Nanobody binders for endoplasmic reticulum resident protein 27

The target is endoplasmic reticulum resident protein 27 from Clupeocephala, and the sequence used here may be just one domain of it. The site combines helix, strand and loop residues, with an aromatic patch bordered by charged side chains. All structures and binding effects described here are computed, and none has been tested experimentally.

Target sequence: MLLLLVVSLLVICSTAEDKEITLPRLTDISAAETFIDSAEVVIIGFFETDGQLGFNEFLAAVEEVKSLPAALCSEKEVWAKYSIVSDTISVFRKADLNQQNLEPAKAQNLDKDGVVRFFIINNVRYITEYNQVSAVGLFQSKVKVHLVLFANRGSDNYSELKEQVGSLAPRYTGKMLFVLINGKDEANAQAIEYFKLKSRDLPRVGLYDAESDKTWLMGPGEISAERVQNFCDSFLSGELQKEKETGEPELKSEL

Starting nanobody (VHH) sequence: EVQLVESGGGVVQPGRSLRLSCAASGFSISDSAMSWVRQAPGKGLEWIGDIWLLGSTNYNPSLKSLVTISRDDSTNTLYLQMNSLRAEDTAIYYCAKLRSFYKRVYYLWGKGTLVTVSS

Structure prediction before any mutation:
Amino acid sequence: MLLLLVVSLLVICSTAEDKEITLPRLTDISAAETFIDSAEVVIIGFFETDGQLGFNEFLAAVEEVKSLPAALCSEKEVWAKYSIVSDTISVFRKADLNQQNLEPAKAQNLDKDGVVRFFIINNVRYITEYNQVSAVGLFQSKVKVHLVLFANRGSDNYSELKEQVGSLAPRYTGKMLFVLINGKDEANAQAIEYFKLKSRDLPRVGLYDAESDKTWLMGPGEISAERVQNFCDSFLSGELQKEKETGEPELKSEL
Amino acid sequence: EVQLVESGGGVVQPGRSLRLSCAASGFSISDSAMSWVRQAPGKGLEWIGDIWLLGSTNYNPSLKSLVTISRDDSTNTLYLQMNSLRAEDTAIYYCAKLRSFYKRVYYLWGKGTLVTVSS
Repeated sequence: MLLLLVVSLLVICSTAEDKEITLPRLTDISAAETFIDSAEVVIIGFFETDGQLGFNEFLAAVEEVKSLPAALCSEKEVWAKYSIVSDTISVFRKADLNQQNLEPAKAQNLDKDGVVRFFIINNVRYITEYNQVSAVGLFQSKVKVHLVLFANRGSDNYSELKEQVGSLAPRYTGKMLFVLINGKDEANAQAIEYFKLKSRDLPRVGLYDAESDKTWLMGPGEISAERVQNFCDSFLSGELQKEKETGEPELKSEL
Repeated sequence: EVQLVESGGGVVQPGRSLRLSCAASGFSISDSAMSWVRQAPGKGLEWIGDIWLLGSTNYNPSLKSLVTISRDDSTNTLYLQMNSLRAEDTAIYYCAKLRSFYKRVYYLWGKGTLVTVSS
């Protein structure tokens, strides 16, 4: 017992490496631009001082979600560039070039868990798995067009399809958001049915335009990066929309 | 151009059945998720149920045994069948078109049809 306590204390001392975990501070616009470009999703706490409302909640939330790069900024020149006028917690998302803001002074009863939820909602990546939480972040975007991969988790090619389709997303930054919908999750049945699909029809690729509330489906068959790119490009050129608009019944034209 | 018009309301005796209709124009109801919602006097809106693009239906659990939603794509008409009507079913009944597949966000509503259940 006493020998185990001594060994445990020594292990604790040797593993208690004094590494100060502090957030980088962004001191100019160039530093901020570099930081924002460094990952798909980054967090910046814009605070005048460390004592401001929401600062402790911000730090606690950053510590909890560790996987998201975070920084602090008190430099007003940088605040001006990103339209910050008061203490603000911001998430920057490379996939849609979007900045989402949470102002502690305007939030009601903001705590650490509220800031964590803000980070999770806004964790929109090059390809984002759809669920009730991520849908909030996806549909808040100014990018109204979603390229959707429907696939059944556990199918032979699920991971390969996710990687192949997701690799195209950087090409469409600011133009489309890439979304993965798991057909094995019963909560997604309505989203899949919105494309007139069932789980047994998967995998498929579709496109949703939130502005017009219209859907398109890429033809059945093998899903390849080339086919998906052509599908995306046909929407951006306007060609895909012509096909949907011209699908009137031929009976009318023979009258 | 885009319009929803409910009909089939009126005064009905308790225990009877009633079928409401919702005629849609300017879009195909088979390309949208459609919903029935009601508002009893002095109360808030109550979701009844919805029908989705391939005919899948969902119902408010408290009403599930009393109502059926269906549609006729050839007439572009949504239906609500209500059975074993009670006084508490007195309400204005609305049909609505859902926006998007991820939330019940309604952006097109009918004007409603009044159902009064009384002896």

Numbering is sequential along each chain and follows no antibody scheme. In the starting model, the binder's CDR3 lays Phe101 against target Tyr130, Phe139, Ala191, Tyr194 and Tyr208, while CDR2 covers the stretch from target Gln190 to Lys198. Salt bridges join binder Asp31 to target Lys196 and binder Lys97 to target Asp213. Each mutant is made from and compared with the parent sequence, meaning the best design up to that point.

In models of the complex, the L53P/R99H mutant binds far less favorably than the parent sequence and is dropped. In the parent, binder Leu53 in CDR2 rests against target Tyr194 and Lys196, and binder Arg99 in CDR3 hydrogen bonds to the backbone of target Ala210. The mutant cannot be placed reliably on the target. Proline may distort the loop and histidine lacks arginine's reach, so either could be responsible.

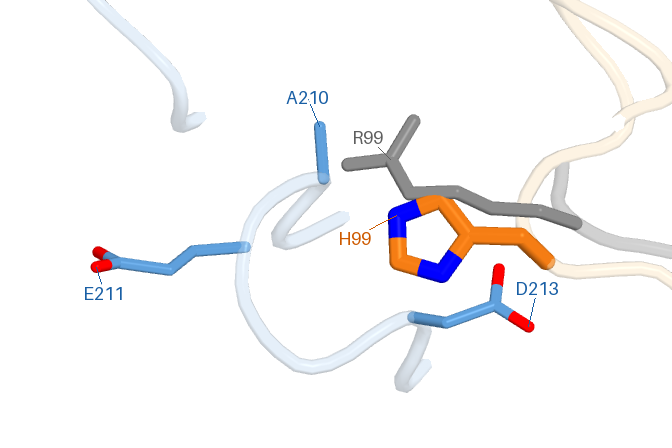
R99H near target Ala210, Glu211 and Asp213, with the old side chain gray, the new one orange and target residues blue. Each close-up shows one of several predicted models, with close polar atoms joined by dashes; some don't hold up in repeat predictions, and the text doesn't count them.

For N58S/F101L, the predicted verdict is an impaired binder, so the parent stays. In CDR2, binder Ser58 hydrogen bonds to target Gln190, which asparagine only grazes. Binder Leu101 keeps target Ala191, Tyr194 and Tyr208, adding packing with Phe195 and a backbone hydrogen bond to Tyr208, but loses Tyr130 and Phe139. Binder Tyr102 picks up target His146 and Tyr208, while binder Lys97 and Arg99 lose their polar links. The smaller leucine plausibly covers too little of the aromatic patch, though its effect is not isolated.

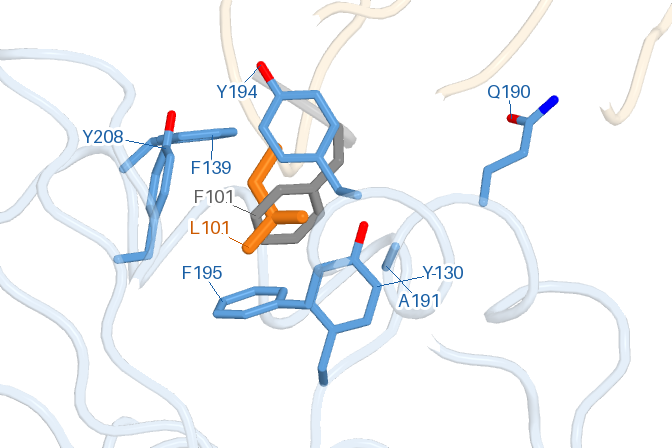
F101L among target Tyr130, Phe139, Tyr194, Phe195 and Tyr208.

The expectation is that W52R/R99D greatly weakens binding, and the pair is discarded. Binder Trp52 in CDR2 lies across target Gln190, Glu193 and Tyr194, and arginine cannot offer that helix the same broad ring. Aspartate at binder position 99 cannot donate arginine's hydrogen bond and would bring negative charge near target Asp213. Both explanations are inferences, since no dependable complex emerges.

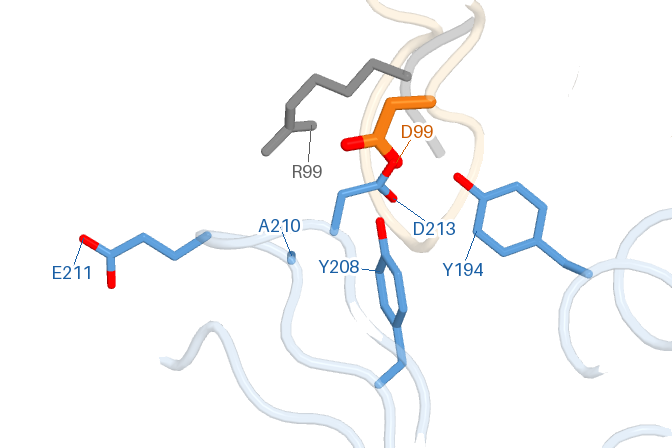
R99D overlaid on the parent pose, with target Tyr194, Tyr208, Ala210, Glu211 and Asp213.

The L53F/Y102V mutant shows much poorer predicted binding and is not kept. Binder Tyr102 in CDR3 touches target Tyr130, Ala135 and Phe139 in the parent, a span that valine probably cannot cover. Phenylalanine may also be too bulky where binder Leu53 meets target Tyr194 and Lys196. The mutant's placement is too uncertain to show new contacts.

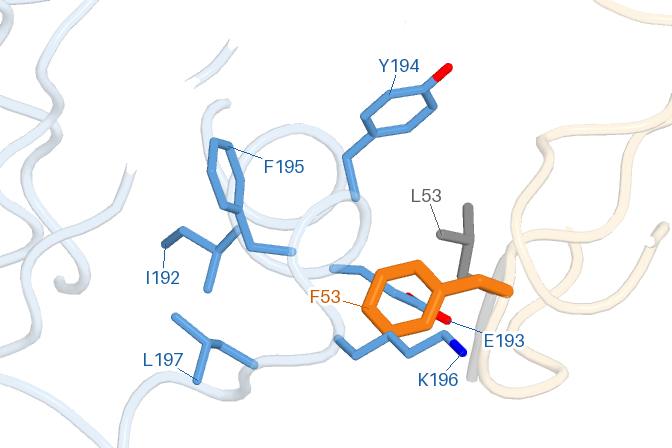
L53F overlaid on the parent pose, with target Ile192 through Leu197.

Modeled engagement of the target by D31N/Y102K wanes sharply, leaving the parent unchanged. Neutral asparagine at binder position 31 in CDR1 cannot maintain the salt bridge to target Lys196, and binder Lys102 puts a charged chain where a ring meets largely nonpolar surface. Either loss might explain why the mutant settles into no clear pose.

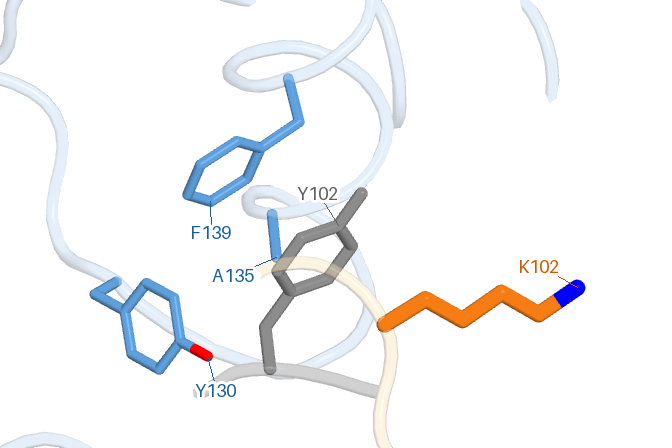
Y102K overlaid on the parent pose, with target Tyr130, Ala135 and Phe139.

Under G55M/Y102L, interaction is predicted to be strongly disfavored, and the mutant is set aside. It has no well-defined bound position. Binder Gly55 in CDR2 makes a backbone hydrogen bond to target Glu193 in the parent, and that turn may need glycine's flexibility. Leucine at binder position 102 is hydrophobic but lacks the flat ring that tyrosine presents to target Tyr130 and Phe139.

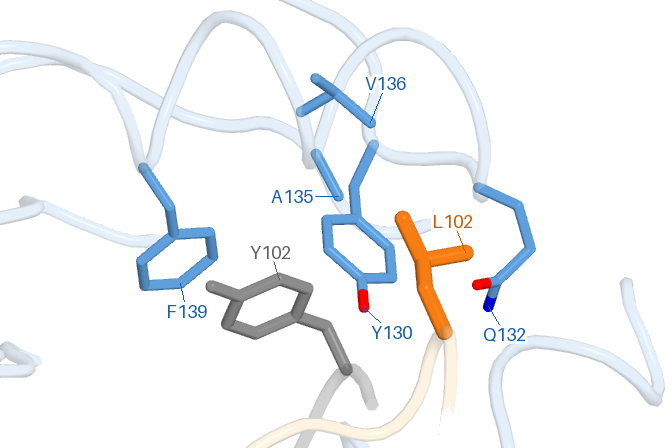
Y102L overlaid on the parent pose, with target Tyr130, Ala135, Val136 and Phe139.

In the computed complex, R99E/K103E binds far less favorably than the parent sequence, which is retained. Both CDR3 replacements reverse a charge. Binder Lys103 has no steady target partner, whereas binder Arg99 supplies the hydrogen bond to target Ala210. No trustworthy pose results, and repulsion from nearby target Glu211 and Asp213 is a possible cause, as with R99D.

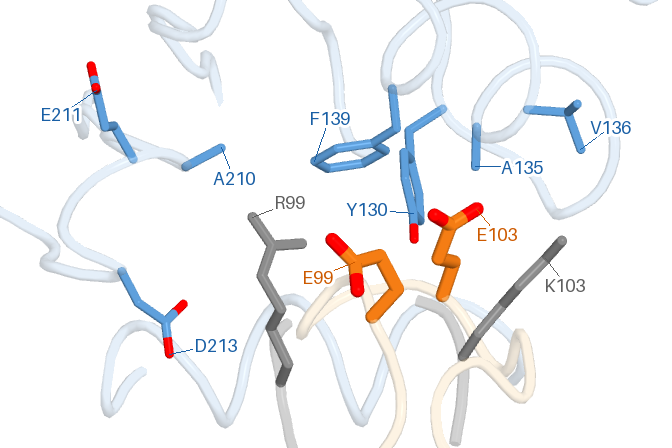
K103E and R99E with target Tyr130, Phe139, Ala210, Glu211 and Asp213.

For L54Y/S100I, the computed verdict is a severely impaired binder, and neither replacement is kept. Binder Leu54 in CDR2 nestles against target Glu193, Lys196 and Lys198 and makes a backbone hydrogen bond to Glu193. Binder Ser100 in CDR3 just brushes target Phe139, Tyr194, Tyr208 and Asp213. Both new side chains are larger and may crowd the interface, although the mutant's geometry is unresolved.

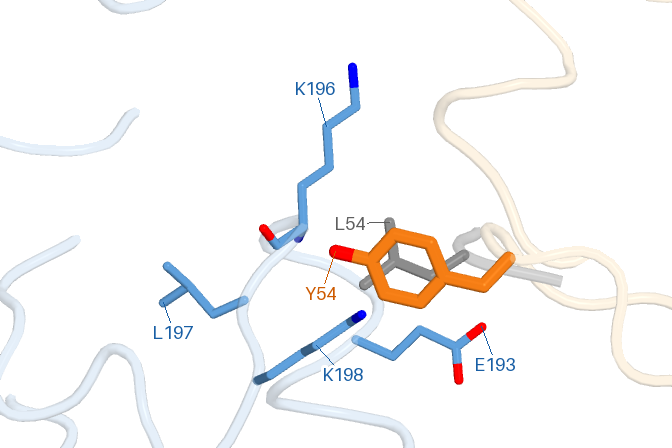
L54Y beside target Glu193, Lys196, Leu197 and Lys198.

The expectation is that I29L/R99K strengthens binding, and this mutant becomes the parent sequence. Binder position 29 in CDR1 has no steady target contact before or after. Binder Lys99 trades arginine's bond to target Ala210 for a backbone hydrogen bond to target Tyr194. Binder Leu53 gains a backbone hydrogen bond to target Glu193, while binder Lys97 loses its salt bridge to target Asp213. The loops may sit better against the helix, but neither replacement can be credited alone.

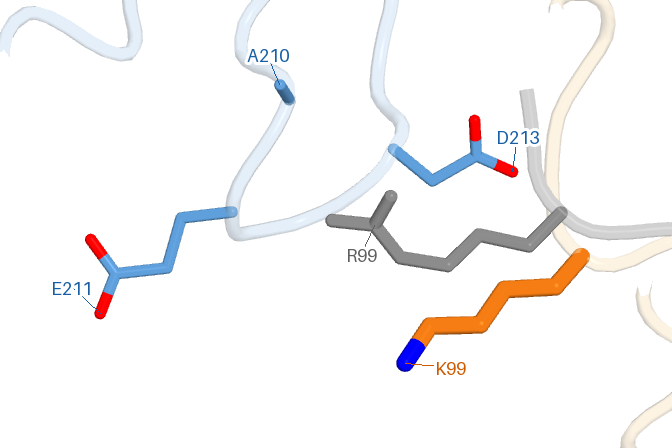
R99K near target Ala210, Glu211 and Asp213.

The S28T/F101Q mutant shows much poorer modeled binding and is dropped. Binder Ser28 in CDR1 has no lasting contact with the target, and threonine is a mild change. Binder Phe101, however, sits amid the target's aromatic patch. Putting a polar amide there is the likelier reason that no reliable complex is found.

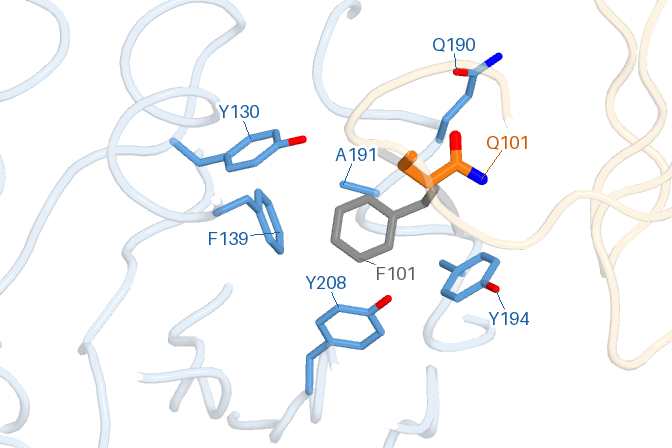
F101Q overlaid on the parent pose, with target Tyr130, Phe139, Ala191, Tyr194 and Tyr208.

Predicted engagement by K103T/Y107S intensifies, so both replacements join I29L and R99K in the parent sequence. Neither CDR3 position touches the target steadily, with the old residue or the new. Nearby, binder Ser100 gains hydrogen bonds to target Tyr208 and Asp213, and binder Lys99 loses its backbone bond to target Tyr194. This suggests an indirect adjustment of the loop, though the contacts do not reveal which replacement drives it.

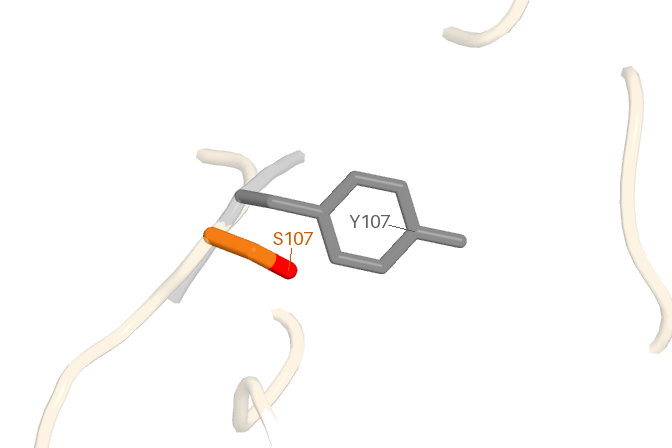
Y107S, with no target residue close enough to be drawn.

Under L54R/K99R, interaction is expected to be strongly disfavored, and the parent stands. Binder Leu54 now packs against target Leu197 as well as Glu193, Lys196 and Lys198, while binder Lys99 only skims target Tyr194 and Asp213. The mutant has no clear pose. Because the starting design accommodates Arg99, suspicion falls more on binder Arg54, which would carry positive charge toward the target's lysines.

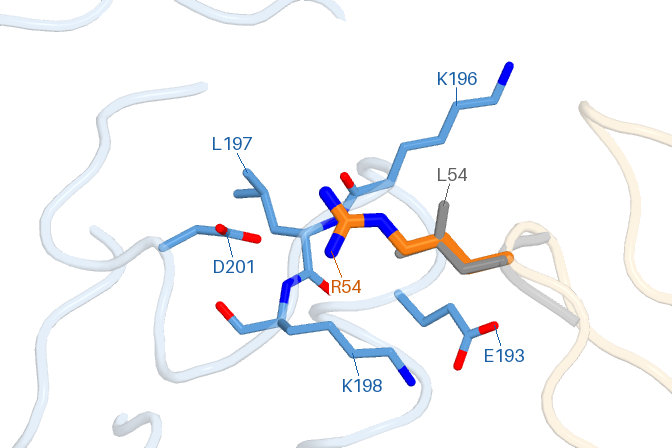
L54R overlaid on the parent pose, with target Glu193, Lys196, Leu197 and Lys198.

In models of the complex, S30Q/L54T binds far less favorably than the parent sequence and is discarded. Binder Ser30 in CDR1 makes only glancing contact with target Lys196. Threonine at binder position 54 is shorter and more polar than leucine and probably cannot reproduce its packing along the target loop. With the mutant's placement uncertain, a contribution from binder Gln30 remains possible.

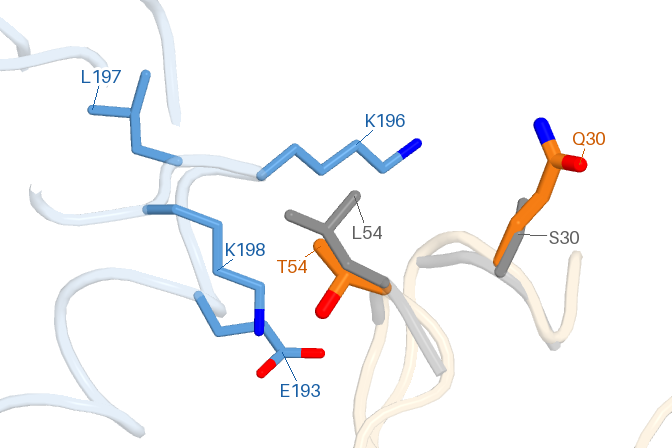
L54T and S30Q overlaid on the parent pose, with target Glu193, Lys196, Leu197 and Lys198.

For L53H/F101M, the predicted verdict is an impaired binder, and the parent is retained. Binder His53 lies against target Glu193 and Tyr194 but lacks leucine's backbone bond to Glu193 and its contact with Lys196. Binder Met101 makes backbone hydrogen bonds to target Tyr130, Tyr194 and Tyr208 and reaches Phe195, yet no longer packs against Tyr130 or Phe139.

Elsewhere, binder Lys97 regains its salt bridge and binder Tyr102 regains target Tyr130 and Ala135. Binder Leu54 loses target Leu197, and binder Ser56 and Ser100 lose hydrogen bonds to target Lys198 and Asp213, respectively. As in the F101L mutant, the new contacts apparently do not make up for those lost.

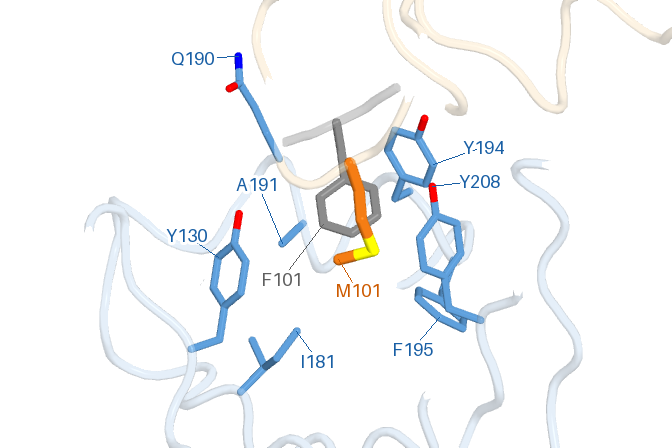
F101M among target Tyr130, Ala191, Tyr194, Phe195 and Tyr208.

The expectation is that D50R/S56R greatly weakens binding, so this CDR2 pair is not adopted. In the parent, binder Asp50 grazes target Gln190, and binder Ser56 hydrogen bonds to target Glu193 and Lys198. The mutant docks differently. Binder Arg50 forms a salt bridge with target Asp213, while binder Arg56 lies against target Lys142 and near the like charge of Lys144. The long, positive side chains probably do not fit the original CDR2 arrangement.

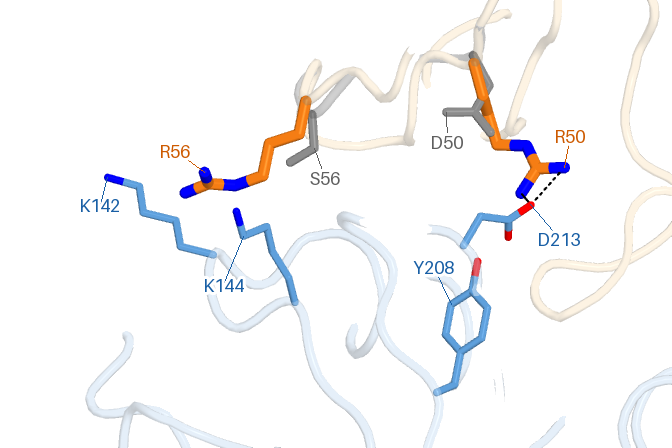
S56R and D50R with the parent binder overlaid on the mutant pose, showing target Lys142, Lys144, Tyr208 and Asp213.

The S30W/F101W mutant shows much poorer computed binding and is not kept. Tryptophan preserves aromatic character at binder position 101 but may be too large for the space phenylalanine fills among the target's rings. It also adds bulk where binder Ser30 lightly meets target Lys196. No dependable pose emerges, and the two effects cannot be separated.

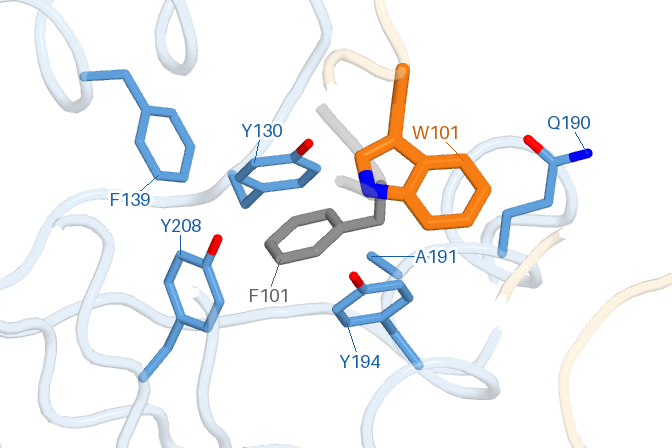
F101W overlaid on the parent pose, with target Tyr130, Phe139, Ala191, Tyr194 and Tyr208.

The best design overall carries I29L, R99K, K103T and Y107S. It is predicted to bind far better than the starting nanobody, and its interface is modeled with confidence.

Final sequence: EVQLVESGGGVVQPGRSLRLSCAASGFSLSDSAMSWVRQAPGKGLEWIGDIWLLGSTNYNPSLKSLVTISRDDSTNTLYLQMNSLRAEDTAIYYCAKLKSFYTRVYSLWGKGTLVTVSS

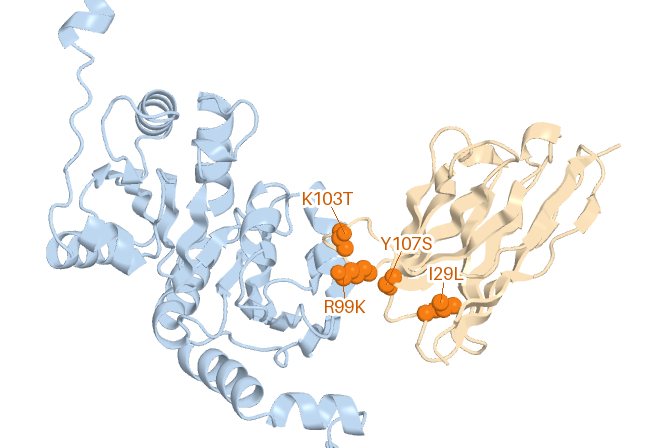
The whole final complex, with the target pale blue, the binder pale orange and the side chains that differ from the start as orange spheres.

Every mutant contains two replacements, so preferences at single positions are inferences. The predictions favor a binder that meets the aromatic patch with rings of its own: Phe101 at the center, and Tyr102 against target Phe139 and Tyr208. Beside them, a small, polar Ser100 hydrogen bonds to target Tyr208 and Asp213. In CDR2 they favor a broad Trp52 on the helix, aliphatic Leu53 and Leu54, and small Gly55 and Ser56, with the backbone of binder residues 53 to 56 bonding to target Glu193. An acidic binder Asp31 complements target Lys196.

The predictions disfavor mutants that replace the rings at binder positions 52, 101 or 102, exchange either CDR2 leucine, add bulk at 55, 56 or 100, or put an acid at 99. The predicted gains come with that core intact, a lysine at binder position 99, and replacements at positions 29, 103 and 107, which make no steady contact with the target.